The starting design was a 115-residue nanobody modelled against a bacterial DUF4160 domain-containing protein. All structures and outcomes described here were computed, and no affinity was measured. Residues are numbered sequentially along each chain, without an antibody numbering scheme.

Target sequence: MPPILREGPYRFYFVSADRDEPPHVHVRRDEGFAKFWLSPEVVLQTSGNFGRAEVRRIQAIVESNQALFLRRWDVYFNR

Starting design: QVQLQESGGGLVQAGGSLRLSCAVSGISVGILSGYWYRQAPGKQRELVAIIINTGIIAYADSAKGRFTISRDNTKNTVYLQMDNLKPEDTAVYYCNANYRGTNYWGQGTQVTVSS

Co-folded model of the target and the binder:
Amino acid sequence: MPPILREGPYRFYFVSADRDEPPHVHVRRDEGFAKFWLSPEVVLQTSGNFGRAEVRRIQAIVESNQALFLRRWDVYFNR
Amino acid sequence: QVQLQESGGGLVQAGGSLRLSCAVSGISVGILSGYWYRQAPGKQRELVAIIINTGIIAYADSAKGRFTISRDNTKNTVYLQMDNLKPEDTAVYYCNANYRGTNYWGQGTQVTVSS
């Protein structure tokens, strides 16, 4: 699936099968992956193959883009 | 046909408050997702606040703690309550709505915050 945002080395995307879940975003960089809930606050759900400092940086990016990601979630799943 | 009309803009002193209204015709606000954007001179239009059709709400960092988005199904209106306004909030504010992939825009309302 095409990413909804690229930020540096990170790809942020949705998975179409996740329609009935609470809004969230997937992120990937090489072997690293993470999933963050978007509402009411950005919360890490799971991650792998990222160091702790890198997860904190990714979470800051997601927090700065929370409204944008929720906008994109709405457009993607409410069609 | 769906139409959005903003109102409530104007000149306000820094630290003051305004409530913007987005009157919706042609569709119920209860089934659409509503958004407020703003655009200052020389800048790109930016998302300020979102209320998704399911009721989920979020804000851009610049608006958190100061702005409140809401909707009133009886008046078929989306609101943006803006408190503790700052000169950097000066912009044209636009109401935007998404319904089933179609996006609708209002004409915008000017907000000017004096120091």
């Amino acid at each position: 699936m095409p990413p909804i945002l690229r930020e540096g080395p990170y790809r942020f995307y949705f998975v179409s099968a996740d329609r009935d879940e609470p809004p969230h975003v997937h992120v990937r960089r090489d072997e690293g992956f993470a999933k963050f809930w978007l509402s009411p606050e950005v919360v890490l759900q799971t991650s792998g193959n990222f160091g702790r400092a890198e997860v904190r940086r990714i979470q800051a990016i997601v927090e700065s883009n929370q409204a944008l990601f929720l906008r994109r979630w709405d457009v993607y799943f409410n069609r | 046909q769906v139409q959005l009309q903003e109102s409530g803009g104007g000149l306000v002193q820094a630290g003051g408050s305004l409530r913007l209204s987005c009157a919706v015709s042609g569709i119920s606000v209860g089934i659409l997702s509503g958004y407020w954007y703003r655009q200052a001179p020389g800048k790109q239009r930016e998302l300020v606040a979102i209320i998704i059709n399911t009721g989920i709400i979020a804000y851009a960092d610049s608006a958190k703690g100061r702005f409140t988005i809401s909707r009133d199904n009886t008046k078929n209106t989306v609101y943006l309550q803006m408190d503790n306004l700052k000169p950097e909030d000066t912009a044209v504010y636009y109401c935007n709505a998404n319904y089933r992939g179609t996006n609708y825009w209002g004409q915008g309302t000017q907000v000017t915050v004096s120091s």

The nanobody sat against a helical stretch near the target's C-terminus. Its Tyr35, Leu47, Ile50, Ile52 and Ala58 lay along a surface formed by target Ala67, Leu70, Arg71 and Asp74, while its Ile56 touched Leu70 and the target loop residues Pro23 and Ser39. Binder Tyr37, Asn96 and Asn103 hydrogen-bonded to Arg71, and binder Ser33, Tyr35 and Asn98 to Asp74. Asn53 and the backbone of Gly101 bonded to Asn78 in the target's tail. Every mutation below was made in the binder, on the best design so far.

## Candidate 1: Ile50→Arg

The Ile50→Arg variant's predicted affinity sank far below that of the starting design. In CDR2, Ile50 had packed against target Leu70 and Arg71, whereas the variant could not be placed with confidence. Arginine probably suited neither the nonpolar leucine nor the positive charge beside it.

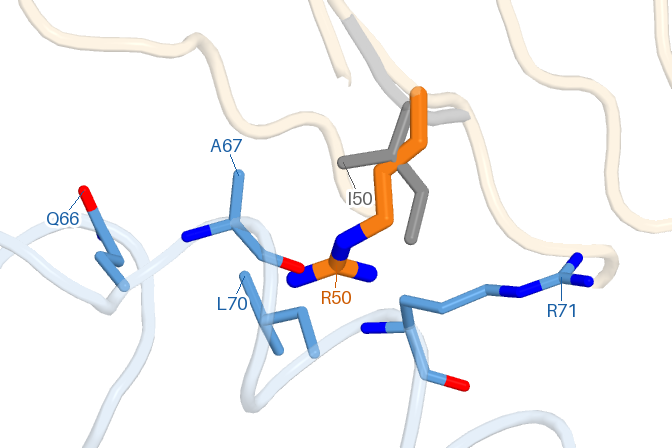
Ile50→Arg laid onto the earlier pose near target Ala67, Leu70 and Arg71, with the old side chain gray, the new one orange and target residues blue. Dashes in these pictures mark polar contacts in a single prediction; a bond that most other predictions lack is treated as absent in the text.

## Candidate 2: Tyr35→Asp

Tyr35→Asp had a strongly unfavorable predicted effect on binding. The CDR1 tyrosine had rested on target Arg71 and hydrogen-bonded to Asp74, and no reliable pose emerged without it. Aspartate removed the ring and presumably brought a negative charge close to that of Asp74.

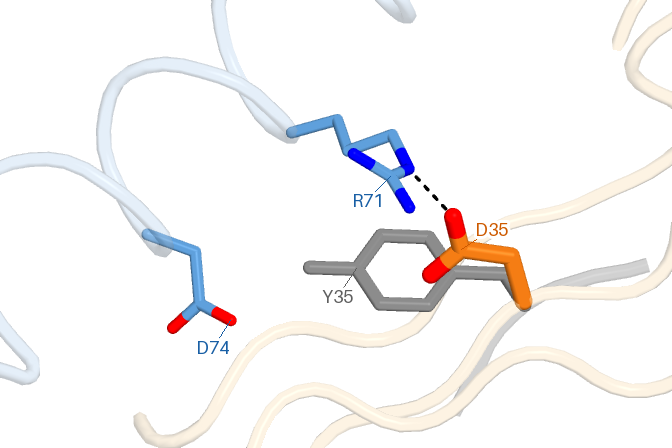
Tyr35→Asp with target Arg71 and Asp74.

## Candidate 3: Tyr35→Glu

With Tyr35→Glu, the modelled interface was much worse than that of the starting design. The binding mode was again uncertain. Glutamate reaches further than aspartate, but it apparently could not replace a ring lying on target Arg71 or a hydroxyl able to donate a hydrogen bond to Asp74.

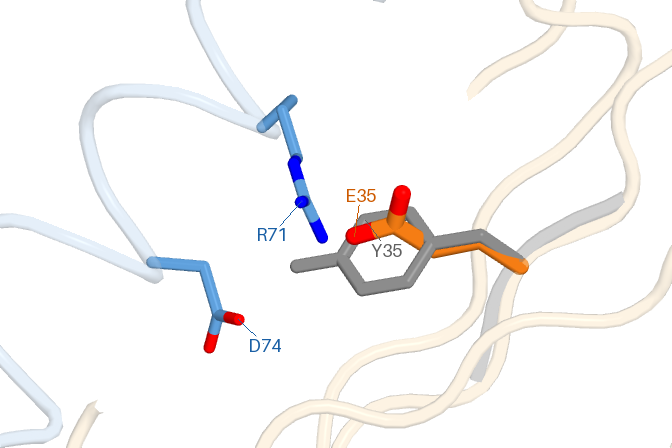
Tyr35→Glu laid onto the earlier pose beside target Arg71 and Asp74.

## Candidate 4: Ile50→Asp

The Ile50→Asp variant showed far poorer predicted binding. The isoleucine's packing on target Leu70 and Arg71 gave way to an unresolved pose, although aspartate could in principle pair with arginine. Since both charges had fared badly here, the position probably needed a nonpolar side chain.

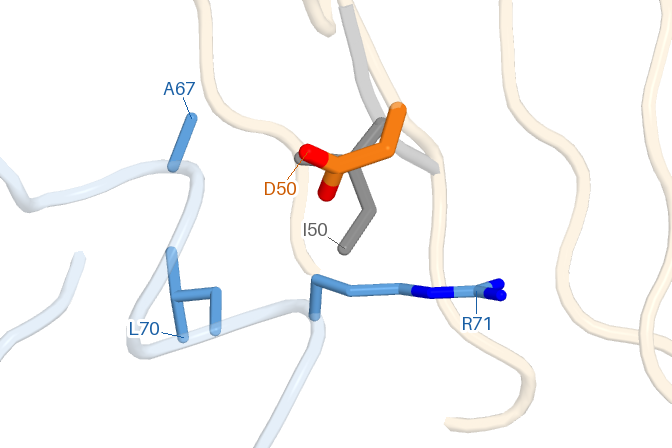
Ile50→Asp laid onto the earlier pose near target Ala67, Leu70 and Arg71.

## Candidate 5: Gly101→Tyr

Gly101→Tyr loosened the binder's predicted grip. The CDR3 glycine had made a backbone-to-backbone hydrogen bond with target Asn78, whereas tyrosine packed on target Arg79. Target Arg71 also exchanged its bond to binder Asn103 for one to Tyr35. The loop may have needed glycine's small size or backbone freedom.

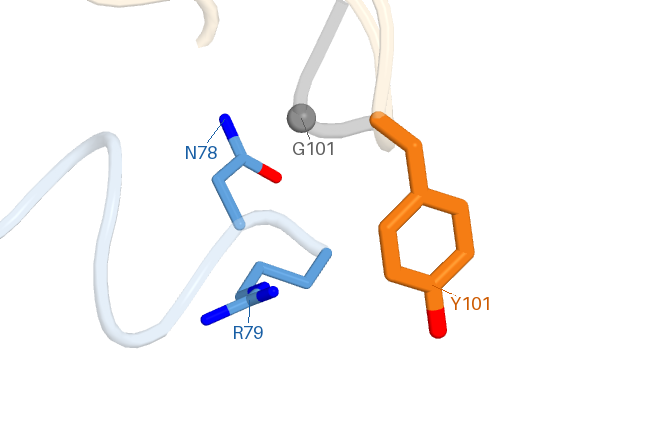
Gly101→Tyr with target Asn78 and Arg79.

## Candidate 6: Arg100→Lys

The Arg100→Lys variant's predicted affinity stayed about level with that of the starting design, which was retained. Both side chains at this CDR3 position only grazed target Asn78 and Arg79. Exchanging one long, positive residue for another left that marginal contact much as it was.

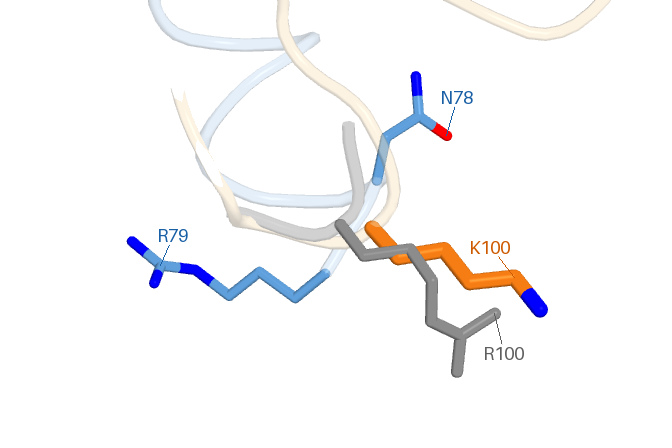
Arg100→Lys with target Asn78 and Arg79.

## Candidate 7: Asn103→Phe

The predicted effect of Asn103→Phe was favorable, and the variant became the best design so far. This CDR3 position traded a hydrogen bond to target Arg71 for packing on target Val75. Binder Tyr37 and Leu47 gained packing on Arg71, and Ser33 replaced Asn53 as a binder partner for target Asn78. Covering the nonpolar valine was probably worth more than one of several hydrogen bonds to Arg71.

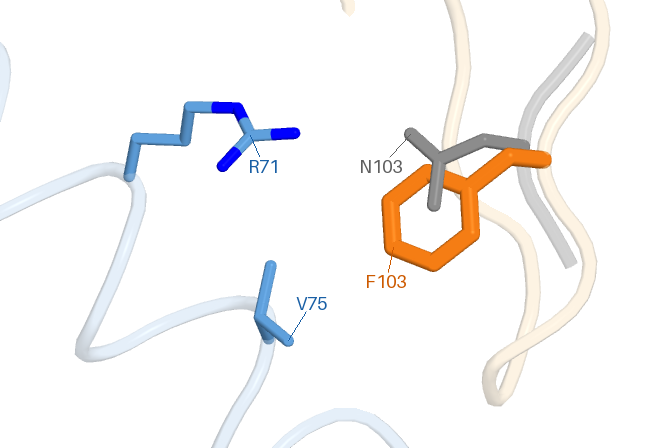
Asn103→Phe with target Arg71 and Val75.

## Candidate 8: Tyr35→Trp

Tyr35→Trp, made with Phe103 in place, gave a worse modelled interface than the best design so far. Tyrosine had engaged both Arg71 and Asp74 on the target, but tryptophan held no consistent contact. Binder Ile52 also left target Leu70, while Ile56 gained contact with target Ser39. An aromatic ring alone was apparently insufficient without tyrosine's shape and hydroxyl.

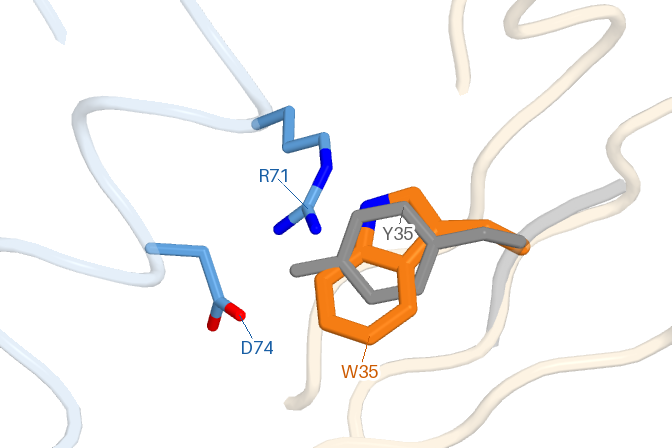
Tyr35→Trp with target Arg71 and Asp74.

## Candidate 9: Ile52→Leu

The Ile52→Leu variant showed better predicted binding and was carried forward together with Phe103. In CDR2, isoleucine had touched target Leu70 and Asp74, whereas leucine touched only Asp74. Elsewhere, binder Tyr35, Ile56 and Phe103 gained packing on target Asp74, Ser39 and Arg71, respectively. Binder Leu47 lost contact with Arg71, as did Ala58 with target Gln66. Leucine's own contacts did not explain the gain, but its different branching may have let neighboring residues settle better.

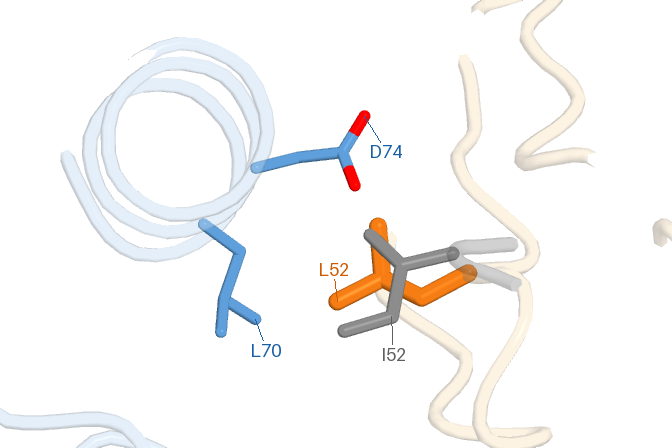
Ile52→Leu with target Leu70 and Asp74.

## Candidate 10: Tyr35→Arg

Tyr35→Arg greatly loosened the predicted grip relative to the best design so far. Tyrosine had been packing on target Arg71 and Asp74 and bonding to the latter, and the variant had no dependable pose. Although arginine could complement Asp74, it would also sit near the positive Arg71. A neutral ring bearing a hydroxyl seemed better suited to this mixed-charge site.

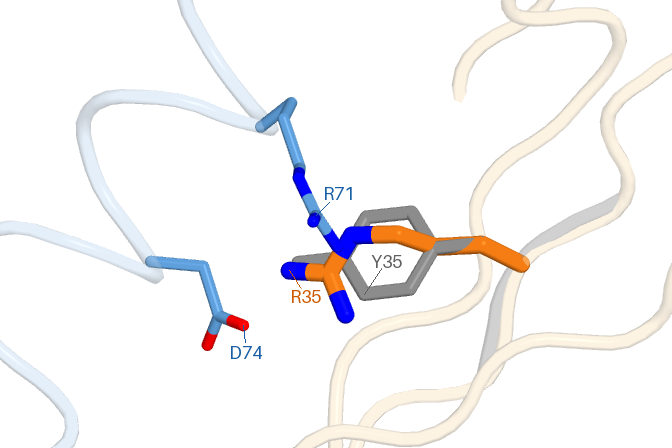
Tyr35→Arg laid onto the earlier pose beside target Arg71 and Asp74.

## Candidate 11: Gly101→Arg

The Gly101→Arg variant's predicted affinity fell below that of the best design so far. Arginine kept the backbone bond to target Asn78, added hydrogen bonds to the backbone of target Val75 and Tyr76, and packed on Arg79. However, this brought two positive charges together, and binder Tyr35 lost its packing on target Asp74. Repulsion may have contributed, but the earlier result with uncharged tyrosine suggested that bulk was itself a problem.

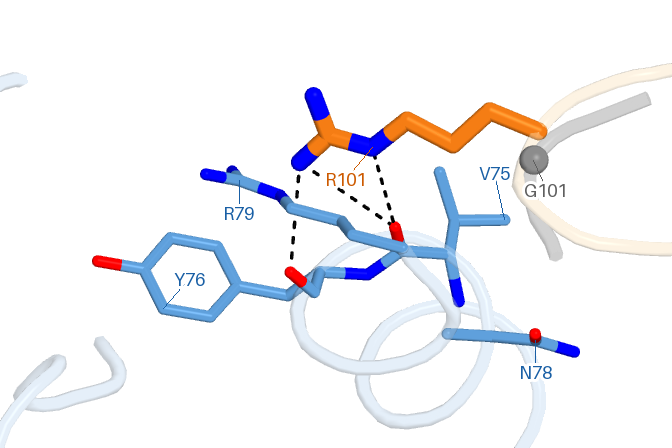
Gly101→Arg with target Val75, Tyr76, Asn78 and Arg79.

## Candidate 12: Asn98→Leu

Asn98→Leu had essentially no predicted effect on binding and was not kept. The CDR3 asparagine had hydrogen-bonded to target Asp74, whereas leucine packed on Asp74, Val75 and Asn78. Binder Ile56 lost contact with target Leu70. The added packing appeared to roughly offset these losses.

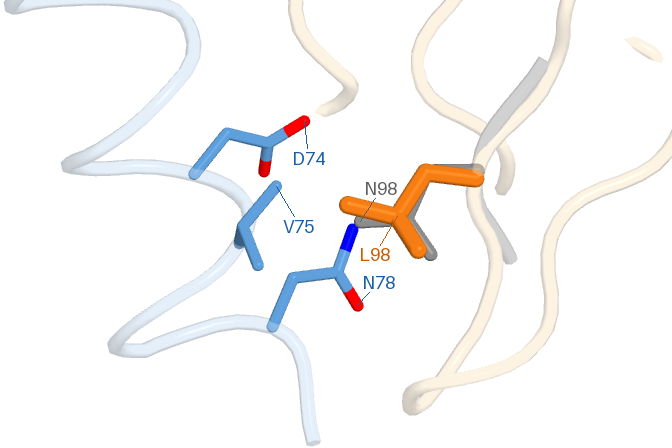
Asn98→Leu with target Asp74, Val75 and Asn78.

## Candidate 13: Ala58→Tyr

With Ala58→Tyr, the modelled interface was far worse than that of the best design so far. The CDR2 alanine had sat against target Ala67, and the variant could not be positioned reliably. Two touching alanines leave little space, so the ring probably obstructed the close approach to the helix.

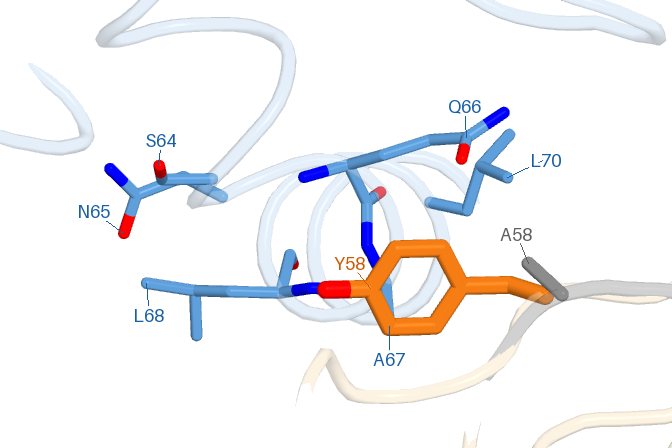
Ala58→Tyr laid onto the earlier pose near target Ser64, Asn65, Gln66, Ala67, Leu68 and Leu70.

## Candidate 14: Leu32→Ile

The Leu32→Ile variant showed about the same predicted binding and was not adopted. Neither residue at this CDR1 position made lasting contact with the target, so the change in branching had little opportunity to affect the interface.

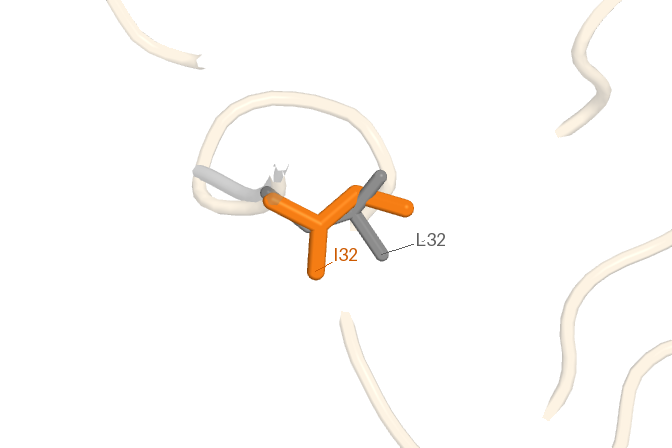
Leu32→Ile, with no target residue close enough to be drawn.

## Candidate 15: Arg100→Asn

Arg100→Asn left the predicted grip about as it was, and arginine was retained. In the best design so far, Arg100 bonded to target Asn78 through its backbone and packed on target Arg79. Asparagine preserved the bond but not the packing, suggesting that arginine's length and charge contributed little.

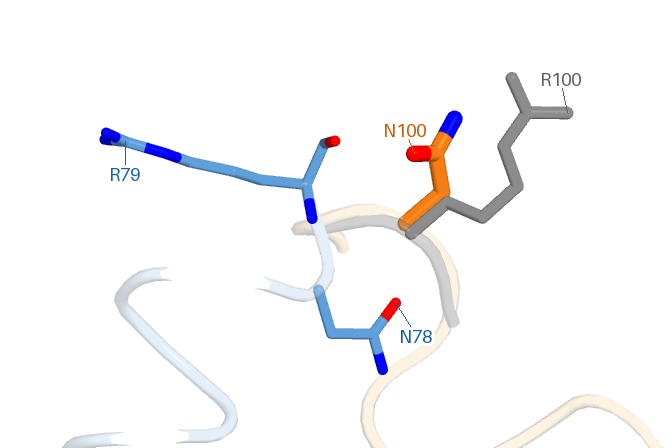
Arg100→Asn with target Asn78 and Arg79.

## Candidate 16: Arg100→Trp

The Arg100→Trp variant's predicted affinity dropped far below that of the best design so far. The contacts with target Asn78 and Arg79 gave way to an uncertain pose, leaving the cause unclear. Because lysine and asparagine had been tolerated, the bulky, rigid ring may have disturbed CDR3 or crowded the target's tail.

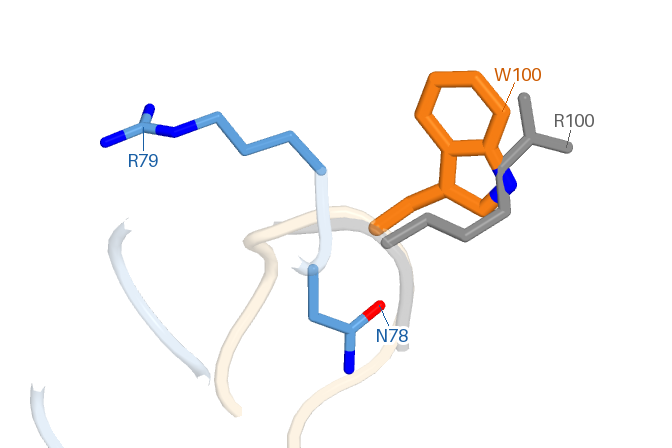
Arg100→Trp laid onto the earlier pose beside target Asn78 and Arg79.

## Candidate 17: Asn98→Arg

The predicted effect of Asn98→Arg was strongly unfavorable. In place of asparagine's bond to target Asp74, arginine bonded to the backbone of Asp74, Val75 and Asn78 and packed on Val75. Binder Arg100 and Gly101 both lost their backbone bonds to Asn78, and Tyr35 lost its packing on Asp74. At the other end of the site, binder Ala58 met target Gln66 and binder Lys64 bonded to the backbone of target Glu63. Unlike the shorter leucine, arginine appeared to displace CDR3 from the tail.

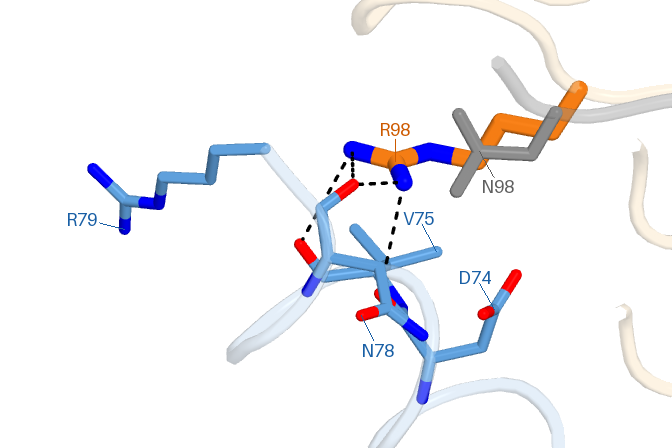
Asn98→Arg with target Asp74, Val75, Asn78 and Arg79.

## Candidate 18: Gly101→Trp

Gly101→Trp gave a much worse modelled interface than the best design so far. Tryptophan packed on target Arg79, but both it and binder Arg100 lacked the earlier backbone bonds to Asn78, and binder Tyr35 no longer packed on target Asp74. Binder Ala58, Asp61 and Lys64 gained contacts with target Gln66, Ser64 and the Glu63 backbone, respectively. The largest side chain tried here may have tilted the binder away from the tail.

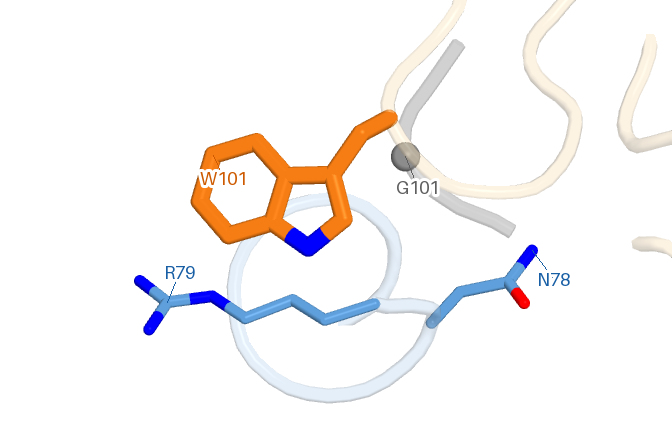
Gly101→Trp with target Asn78 and Arg79.

## The final design and the target's preferences

The best design overall was candidate 9, carrying Ile52→Leu + Asn103→Phe. Its predicted binding was far better than that of the starting design, although confidence in the modelled interface was only moderate.

Final design: QVQLQESGGGLVQAGGSLRLSCAVSGISVGILSGYWYRQAPGKQRELVAIILNTGIIAYADSAKGRFTISRDNTKNTVYLQMDNLKPEDTAVYYCNANYRGTFYWGQGTQVTVSS

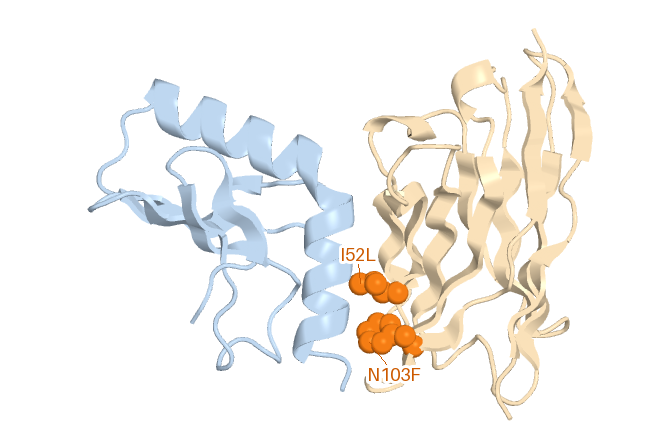
The whole final complex, with the target pale blue, the binder pale orange and the Leu52 and Phe103 side chains as orange spheres.

The predictions favored close packing along the target helix from Ala67 to Val75. On the binder, this meant tyrosine at 35 to engage target Arg71 and Asp74, nonpolar isoleucine at 50 against Ala67, Leu70 and Arg71, and a small residue at 58 opposite Ala67. Leucine was preferred to isoleucine at 52, and phenylalanine to asparagine at 103, where it covered target Arg71 and Val75. Binder Ser33, Tyr37 and Asn96 supplied hydrogen bonds and Leu47 and Ile56 added packing, but these positions were not varied.

At the target's tail, the predictions favored glycine at binder position 101, with the CDR3 backbone bonded to Asn78. Position 98 accepted asparagine or leucine, and position 100 accepted arginine, lysine or asparagine. They disfavored charges at 35 and 50, tryptophan at 35 and 100, tyrosine at 58, arginine at 98 and large side chains at 101, even where the new residue made more contacts of its own.